# Substitutions in a helical minibinder against a YceI family protein

The target is a YceI family protein from Myxococcota, or possibly one domain of it, and the binder is a 67-residue minibinder.

Target sequence: MDTLTDGTIHVFTFKEGLLSKVAHDLRLSLSRFEIRLDGDAVEATLWPASLAVDGAVENGRLRPDGVSGKDKNDIHGNATGPKILDVARHPTVEFRGARRGDRVEGTLRLAGREAPLAFPVTEADGRAAGSFELVPSRWGIKPFKALMGAIRLQDRVQVVFDVALPG

Starting design: DVEEIARHMLEHAGEDNEEFMRELRFFIRYSRRQLEQLPEDSEEAKEIREILRIFEAALEILEERSQ

This is the structural model for those sequences.
Amino acid sequence: MDTLTDGTIHVFTFKEGLLSKVAHDLRLSLSRFEIRLDGDAVEATLWPASLAVDGAVENGRLRPDGVSGKDKNDIHGNATGPKILDVARHPTVEFRGARRGDRVEGTLRLAGREAPLAFPVTEADGRAAGSFELVPSRWGIKPFKALMGAIRLQDRVQVVFDVALPG
Amino acid sequence: DVEEIARHMLEHAGEDNEEFMRELRFFIRYSRRQLEQLPEDSEEAKEIREILRIFEAALEILEERSQ
């Protein structure tokens, strides 16, 4: 059994709404995770309290200074708070599944609810990488909204991972 | 019309004006920080200033209603 803890997991959020020009698409990084491989079996534990706001995303590029440090802290507090991820009650995100060819299929427990999750995986140069969409409402997570919905996040996030494989 | 748009927002704010005012104050500060980093005459800055005026008008109306 191998445990993978080295690499990146990025989460991208997407704004919408009538007044969303003052808001940003964002990139966040999840810095604490454990991916456990045993044959075809794939399990993972992720700690959502380790999410950090990296910055705004404009035209496909990260702008780290596009969001102030104060605003990064506020966004982190909201994302991990009781209305969204509620990390006080749900300190871990858990995945249990299996690799079948170039895909991984299983069940993700997120914010206290379980739902199916499947995604492609590419192995190259000692790394496992992939990109997939999550729809938070499938886990009962209501997307952020403010000002009666004039500023919202879309009910989707893009997850991009690139982790080092053993040996 | 800035004031008209602000009033329409407030018609749909519901019963919790304090949460709505908190949201307005956050986005007012957030917008002002963005403007500090943008060229004054850029299109992005002009768009943000238009929205900021709406937020400021809505907040002013709510603060007057609270007195």

All structures and effects on binding described here are computed, not measured.

The starting design docks through its second and third helices. On helix 2, binder F20, E23 and L24 gather around target L147, while binder Y30 and Q34 meet target H24. On helix 3, binder I48, I51 and F55 cover the target loop around V22. Salt bridges join binder E19, R33 and E47 to target K83, D71 and K21, respectively.

Each variant introduces binder substitutions into the incumbent, the best design so far, and is compared with it.

## 1. Y30Q

Binder Y30, on helix 2, lies against target V22, H24 and D71 and hydrogen-bonds to H24. Substituting glutamine is predicted to be deleterious. Q30 makes only a hydrogen bond to the target V22 backbone, and binder Q34 loses its hydrogen bonds. The ring probably supplies packing that a slim amide cannot.

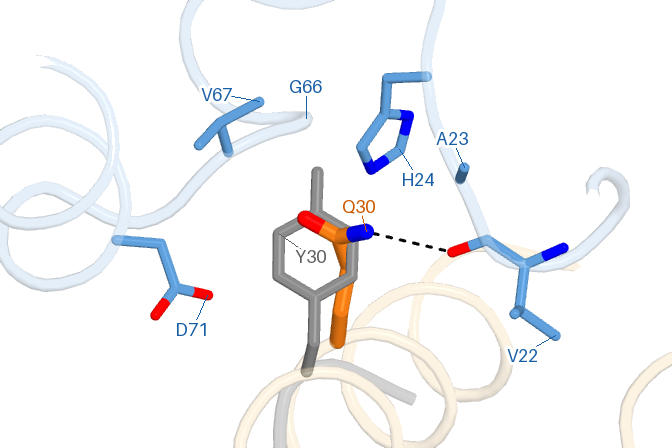
Y30Q near target V22, H24 and D71, with the old side chain gray, the new one orange and target residues blue. Throughout, dashed lines are the polar contacts of just the one model drawn; the discussion ignores those that don't recur across predictions.

## 2. F55H

Histidine replaces binder F55 on helix 3, which contacts target L19, V22 and L147. The variant scores far below the incumbent and cannot be placed reliably on the target. A polar ring is likely a poor partner for these aliphatic side chains.

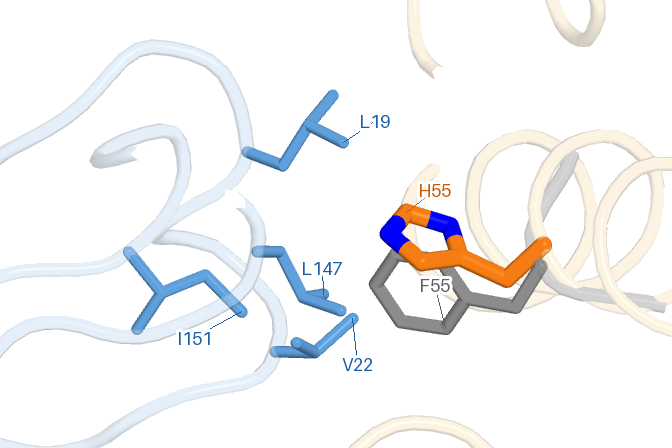
F55H laid onto the earlier design's pose, with target L19, V22, L147 and I151.

## 3. A13S

Binder A13 sits in a loop and only grazes target M148. Serine is predicted to be neutral, so alanine stays. S13 is equally peripheral, which probably leaves its hydroxyl little to do.

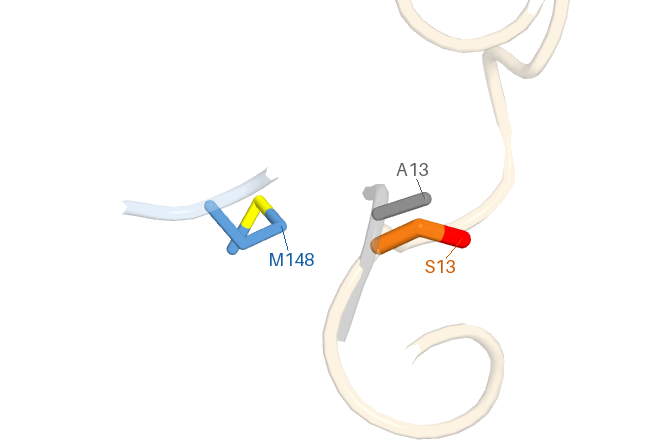
A13S beside target M148.

## 4. E23Y and Y30Q

This variant pairs E23Y with Y30Q. Binder E23 rests on target A146 and L147 and hydrogen-bonds to the L147 backbone, while binder Y30 spans target V22, H24 and D71. The pair is predicted to destabilize the complex severely.

Y23 adds contact with target F144 but forfeits the backbone bond, and Q30 keeps only the bond to target H24. The salt bridge from binder R33 also disappears. The loss exceeds that of Y30Q alone, suggesting that tyrosine at 23 adds a cost in this background.

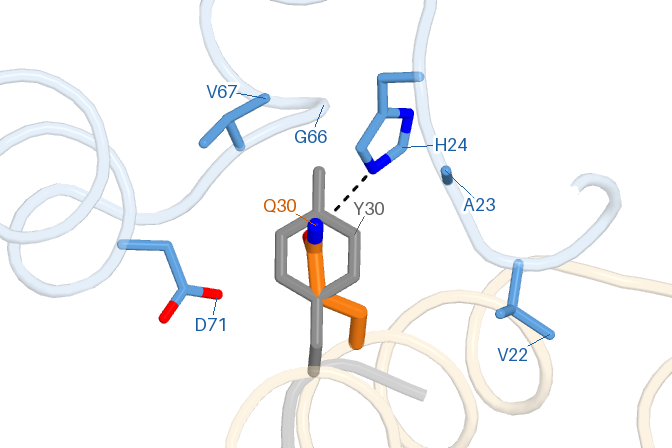
Y30Q with target V22, H24 and D71.

## 5. E19R

Arginine reverses the charge of binder E19, the helix 2 partner of target K83. The variant scores about level with the incumbent and is not retained. R19 gives up the salt bridge and merely brushes target K145, so that bridge seems to contribute little.

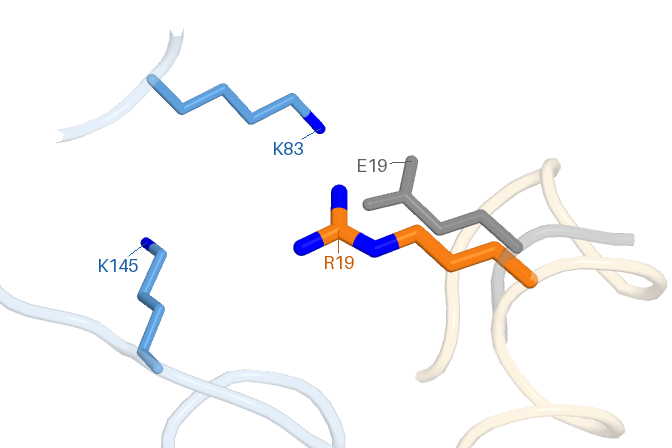
E19R near target K83 and K145.

## 6. Y30R and R33Y

Binder Y30, which covers target V22, H24 and D71, trades residues with binder R33, which pairs with D71. The swap underperforms in silico.

R30 touches only target H24, and binder Q34 loses its hydrogen bonds. Y33 lies along target D65 through S68 and bonds to the D65 backbone, while binder R29 takes over the salt bridge. Losing Y30 may outweigh these gains, though neither substitution is tested alone.

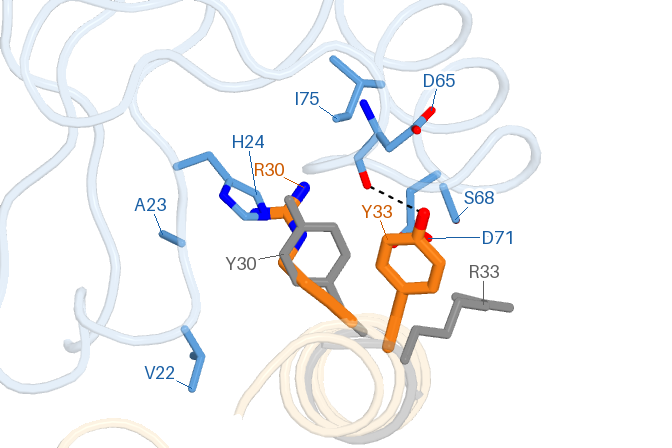
Y30R and R33Y with target H24, D65, S68 and D71.

## 7. A13Q

Glutamine lengthens binder A13, the loop residue at the fringe of target M148. The predicted effect is neutral, and the incumbent stands. Q13 still hardly reaches the methionine, again suggesting a position outside the working interface.

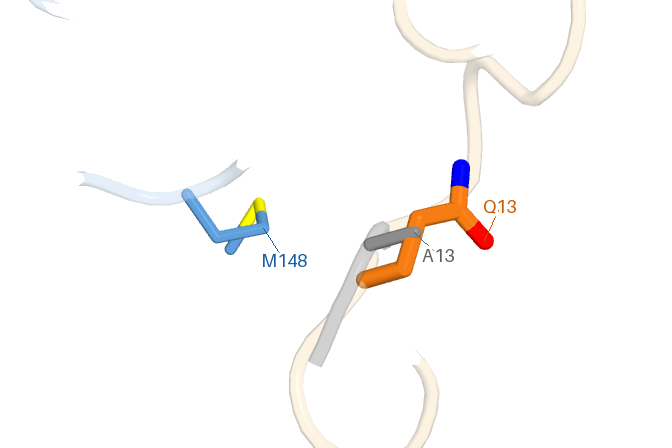
A13Q beside target M148.

## 8. F20M and Y30L

Two helix 2 aromatics change: F20, against target L147 and M148, becomes methionine, and Y30, against target V22, H24 and D71, becomes leucine. The variant is predicted to bind worse.

M20 keeps the same partners, whereas L30 loses target V22 and cannot hydrogen-bond to H24. Binder R33 also loses its salt bridge. Position 30 is a plausible cause, but the effects are not separated.

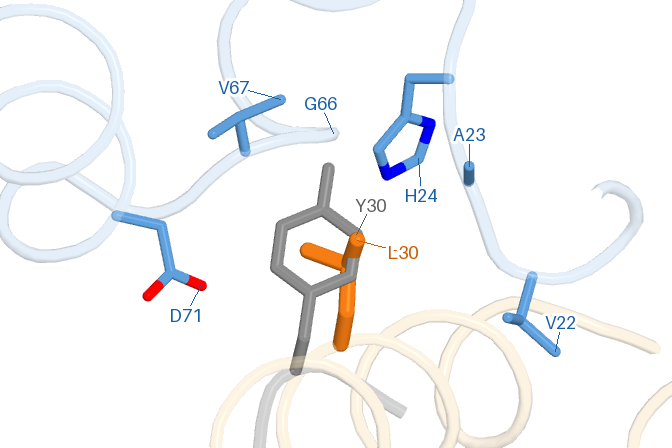
Y30L near target V22, H24 and D71.

## 9. H12E and E23G

Glutamate replaces binder H12, a helix 1 residue that skims target M148. Glycine replaces binder E23, which contacts target A146 and L147. Together they score below the incumbent.

E12 remains marginal, and G23 loses the backbone bond and nearly all contact with target L147. Glycine may also loosen helix 2, although a cost from the new charge at 12 cannot be excluded.

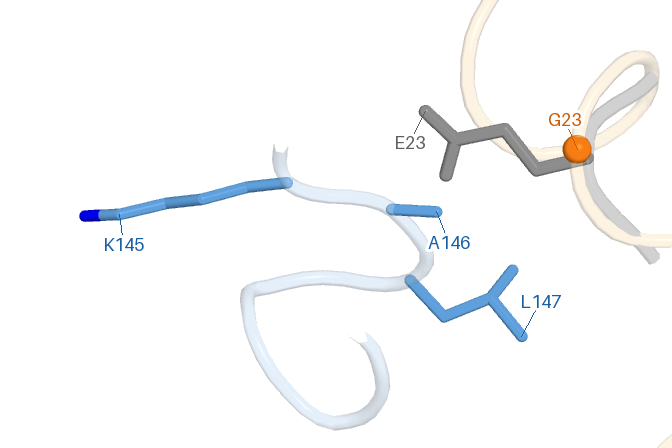
E23G with target K145, A146 and L147.

## 10. S31W and F55M

Binder S31, in faint contact with target V22, becomes tryptophan, and binder F55, set among target L19, V22 and L147, becomes methionine. The combination is predicted to be strongly deleterious. No dependable binding geometry emerges, so contacts cannot explain the result. Crowding by tryptophan and loss of the phenyl ring are both possible causes.

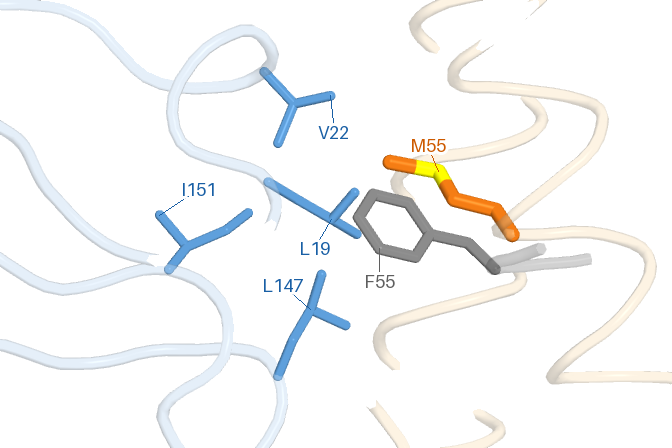
F55M with target L19, V22, L147 and I151.

## 11. R33H

Histidine replaces binder R33, the salt-bridge partner of target D71. This variant outperforms the starting design in silico and becomes the incumbent.

H33 hydrogen-bonds to the target D65 backbone and nestles against V67 and S68. Binder F26 also gains contact with target D71 and I75. A compact polar ring appears to suit this stretch better than a long, flexible cation. Y33 reaches the same region in variant 6, where removing Y30 may mask a benefit.

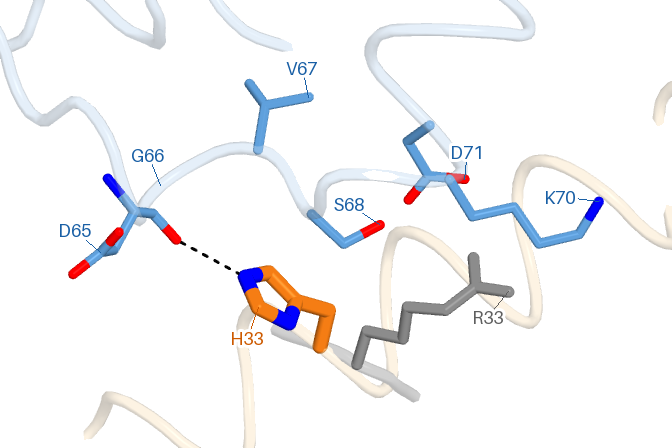
R33H among target D65, V67, S68 and D71.

## 12. F27L and F55V

Binder F27, now against target A146, L147 and I151, shrinks to leucine, and binder F55, against target L19, V22 and L147, shrinks to valine. The variant is predicted to bind far worse, and its docking is uncertain. Smaller side chains probably underfill the hydrophobic interface, but the share due to F27L is unknown.

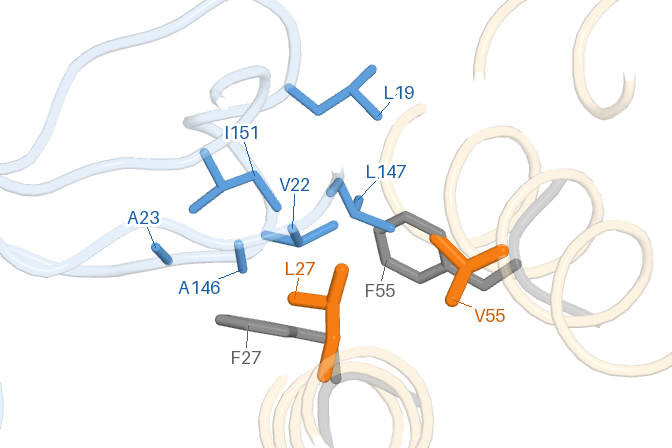
F27L and F55V with target L19, V22, A146, L147 and I151.

## 13. F20S

Serine replaces binder F20, which covers target L147 and M148. A large destabilization of the complex is predicted. S20 makes no persistent contact with the target, and new packing of binder M9 and A13 against target M148 does not compensate. The position seems to need nonpolar bulk.

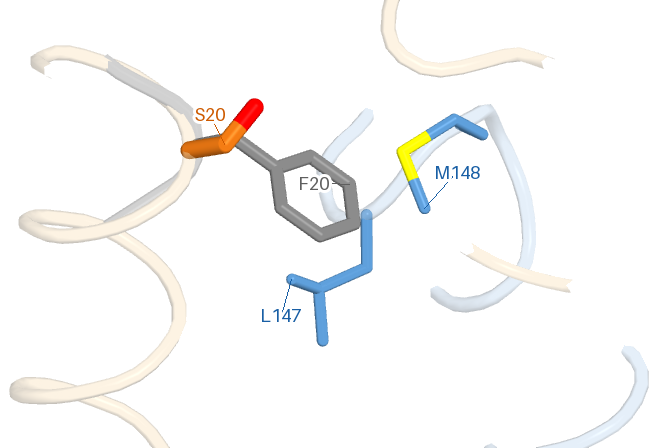
F20S beside target L147 and M148.

## 14. E23S

Binder E23, which contacts target A146 and L147 and bonds to the latter's backbone, is shortened to serine. The substitution is predicted to be neutral, and glutamate stays. S23 retains only the packing against target L147, so the hydrogen bond looks dispensable and is unlikely by itself to explain variants 4 and 9.

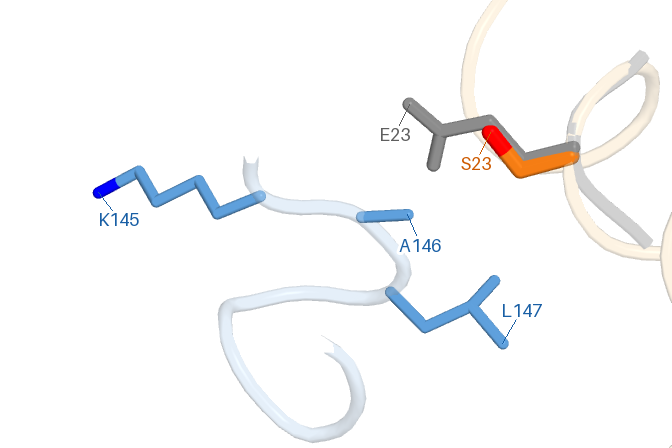
E23S with target K145, A146 and L147.

## 15. F20L and Q34M

Leucine replaces binder F20 at target L147 and M148. Methionine replaces binder Q34, which touches and hydrogen-bonds to target H24 and V22, the latter through its backbone. The pair is predicted to be beneficial, and both substitutions join R33H in the incumbent.

L20 keeps target L147, and M34 lies against target V22 and H24 without the hydrogen bonds. Helix 1 gains contacts, with binder I5 reaching target L19 and binder M9 reaching target L147 and M148. Broader nonpolar packing may explain the gain, but neither substitution can be credited alone.

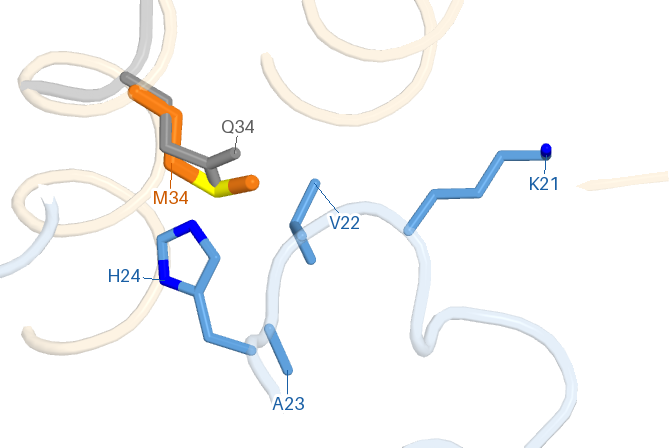
Q34M near target K21, V22, A23 and H24.

## 16. E19N

Asparagine removes the charge of binder E19, which pairs with target K83. The variant scores about the same as the incumbent and is not adopted. N19 has only a glancing contact with that lysine, and binder Q37 loses its bond to the target D65 backbone. As with E19R, the salt bridge appears expendable.

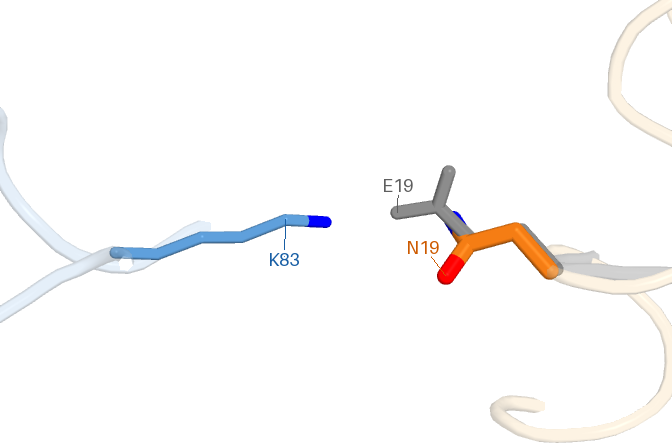
E19N beside target K83.

## The final design

The best design is variant 15, which carries F20L, R33H and Q34M. It is predicted to bind far better than the starting design, and its interface is modelled with confidence.

Final sequence: DVEEIARHMLEHAGEDNEELMRELRFFIRYSRHMLEQLPEDSEEAKEIREILRIFEAALEILEERSQ

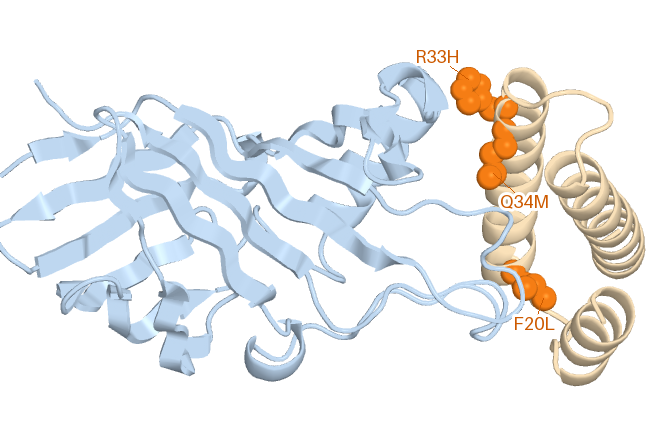
The whole final complex, with the target pale blue, the binder pale orange and side chains that differ from the start as orange spheres.

## What this target wants from a binder

The predictions favor nonpolar cover over two target loops, one bearing L19 and V22 and the other L147 and M148. Binder F55 bridges them, and every variant that replaces it scores far lower, although only histidine is tested alone. Binder F27 is worth keeping, on weaker evidence. Position 20 appears to need a substantial hydrophobe, with leucine favored in combination with methionine at 34.

Around target H24 and D65 through D71, the predictions favor rings that both pack and hydrogen-bond: tyrosine at binder position 30 and histidine at 33. Individual polar contacts matter less, since the salt bridges from binder E19 and R33 and the backbone bond from E23 can each go without a predicted penalty. Binder position 13 also tolerates both substitutions tried.

The changes to avoid in the binder are replacing Y30 or F55 and placing a small polar residue at 20. Glycine and tyrosine at 23 are also suspect, though each is tested only alongside another substitution.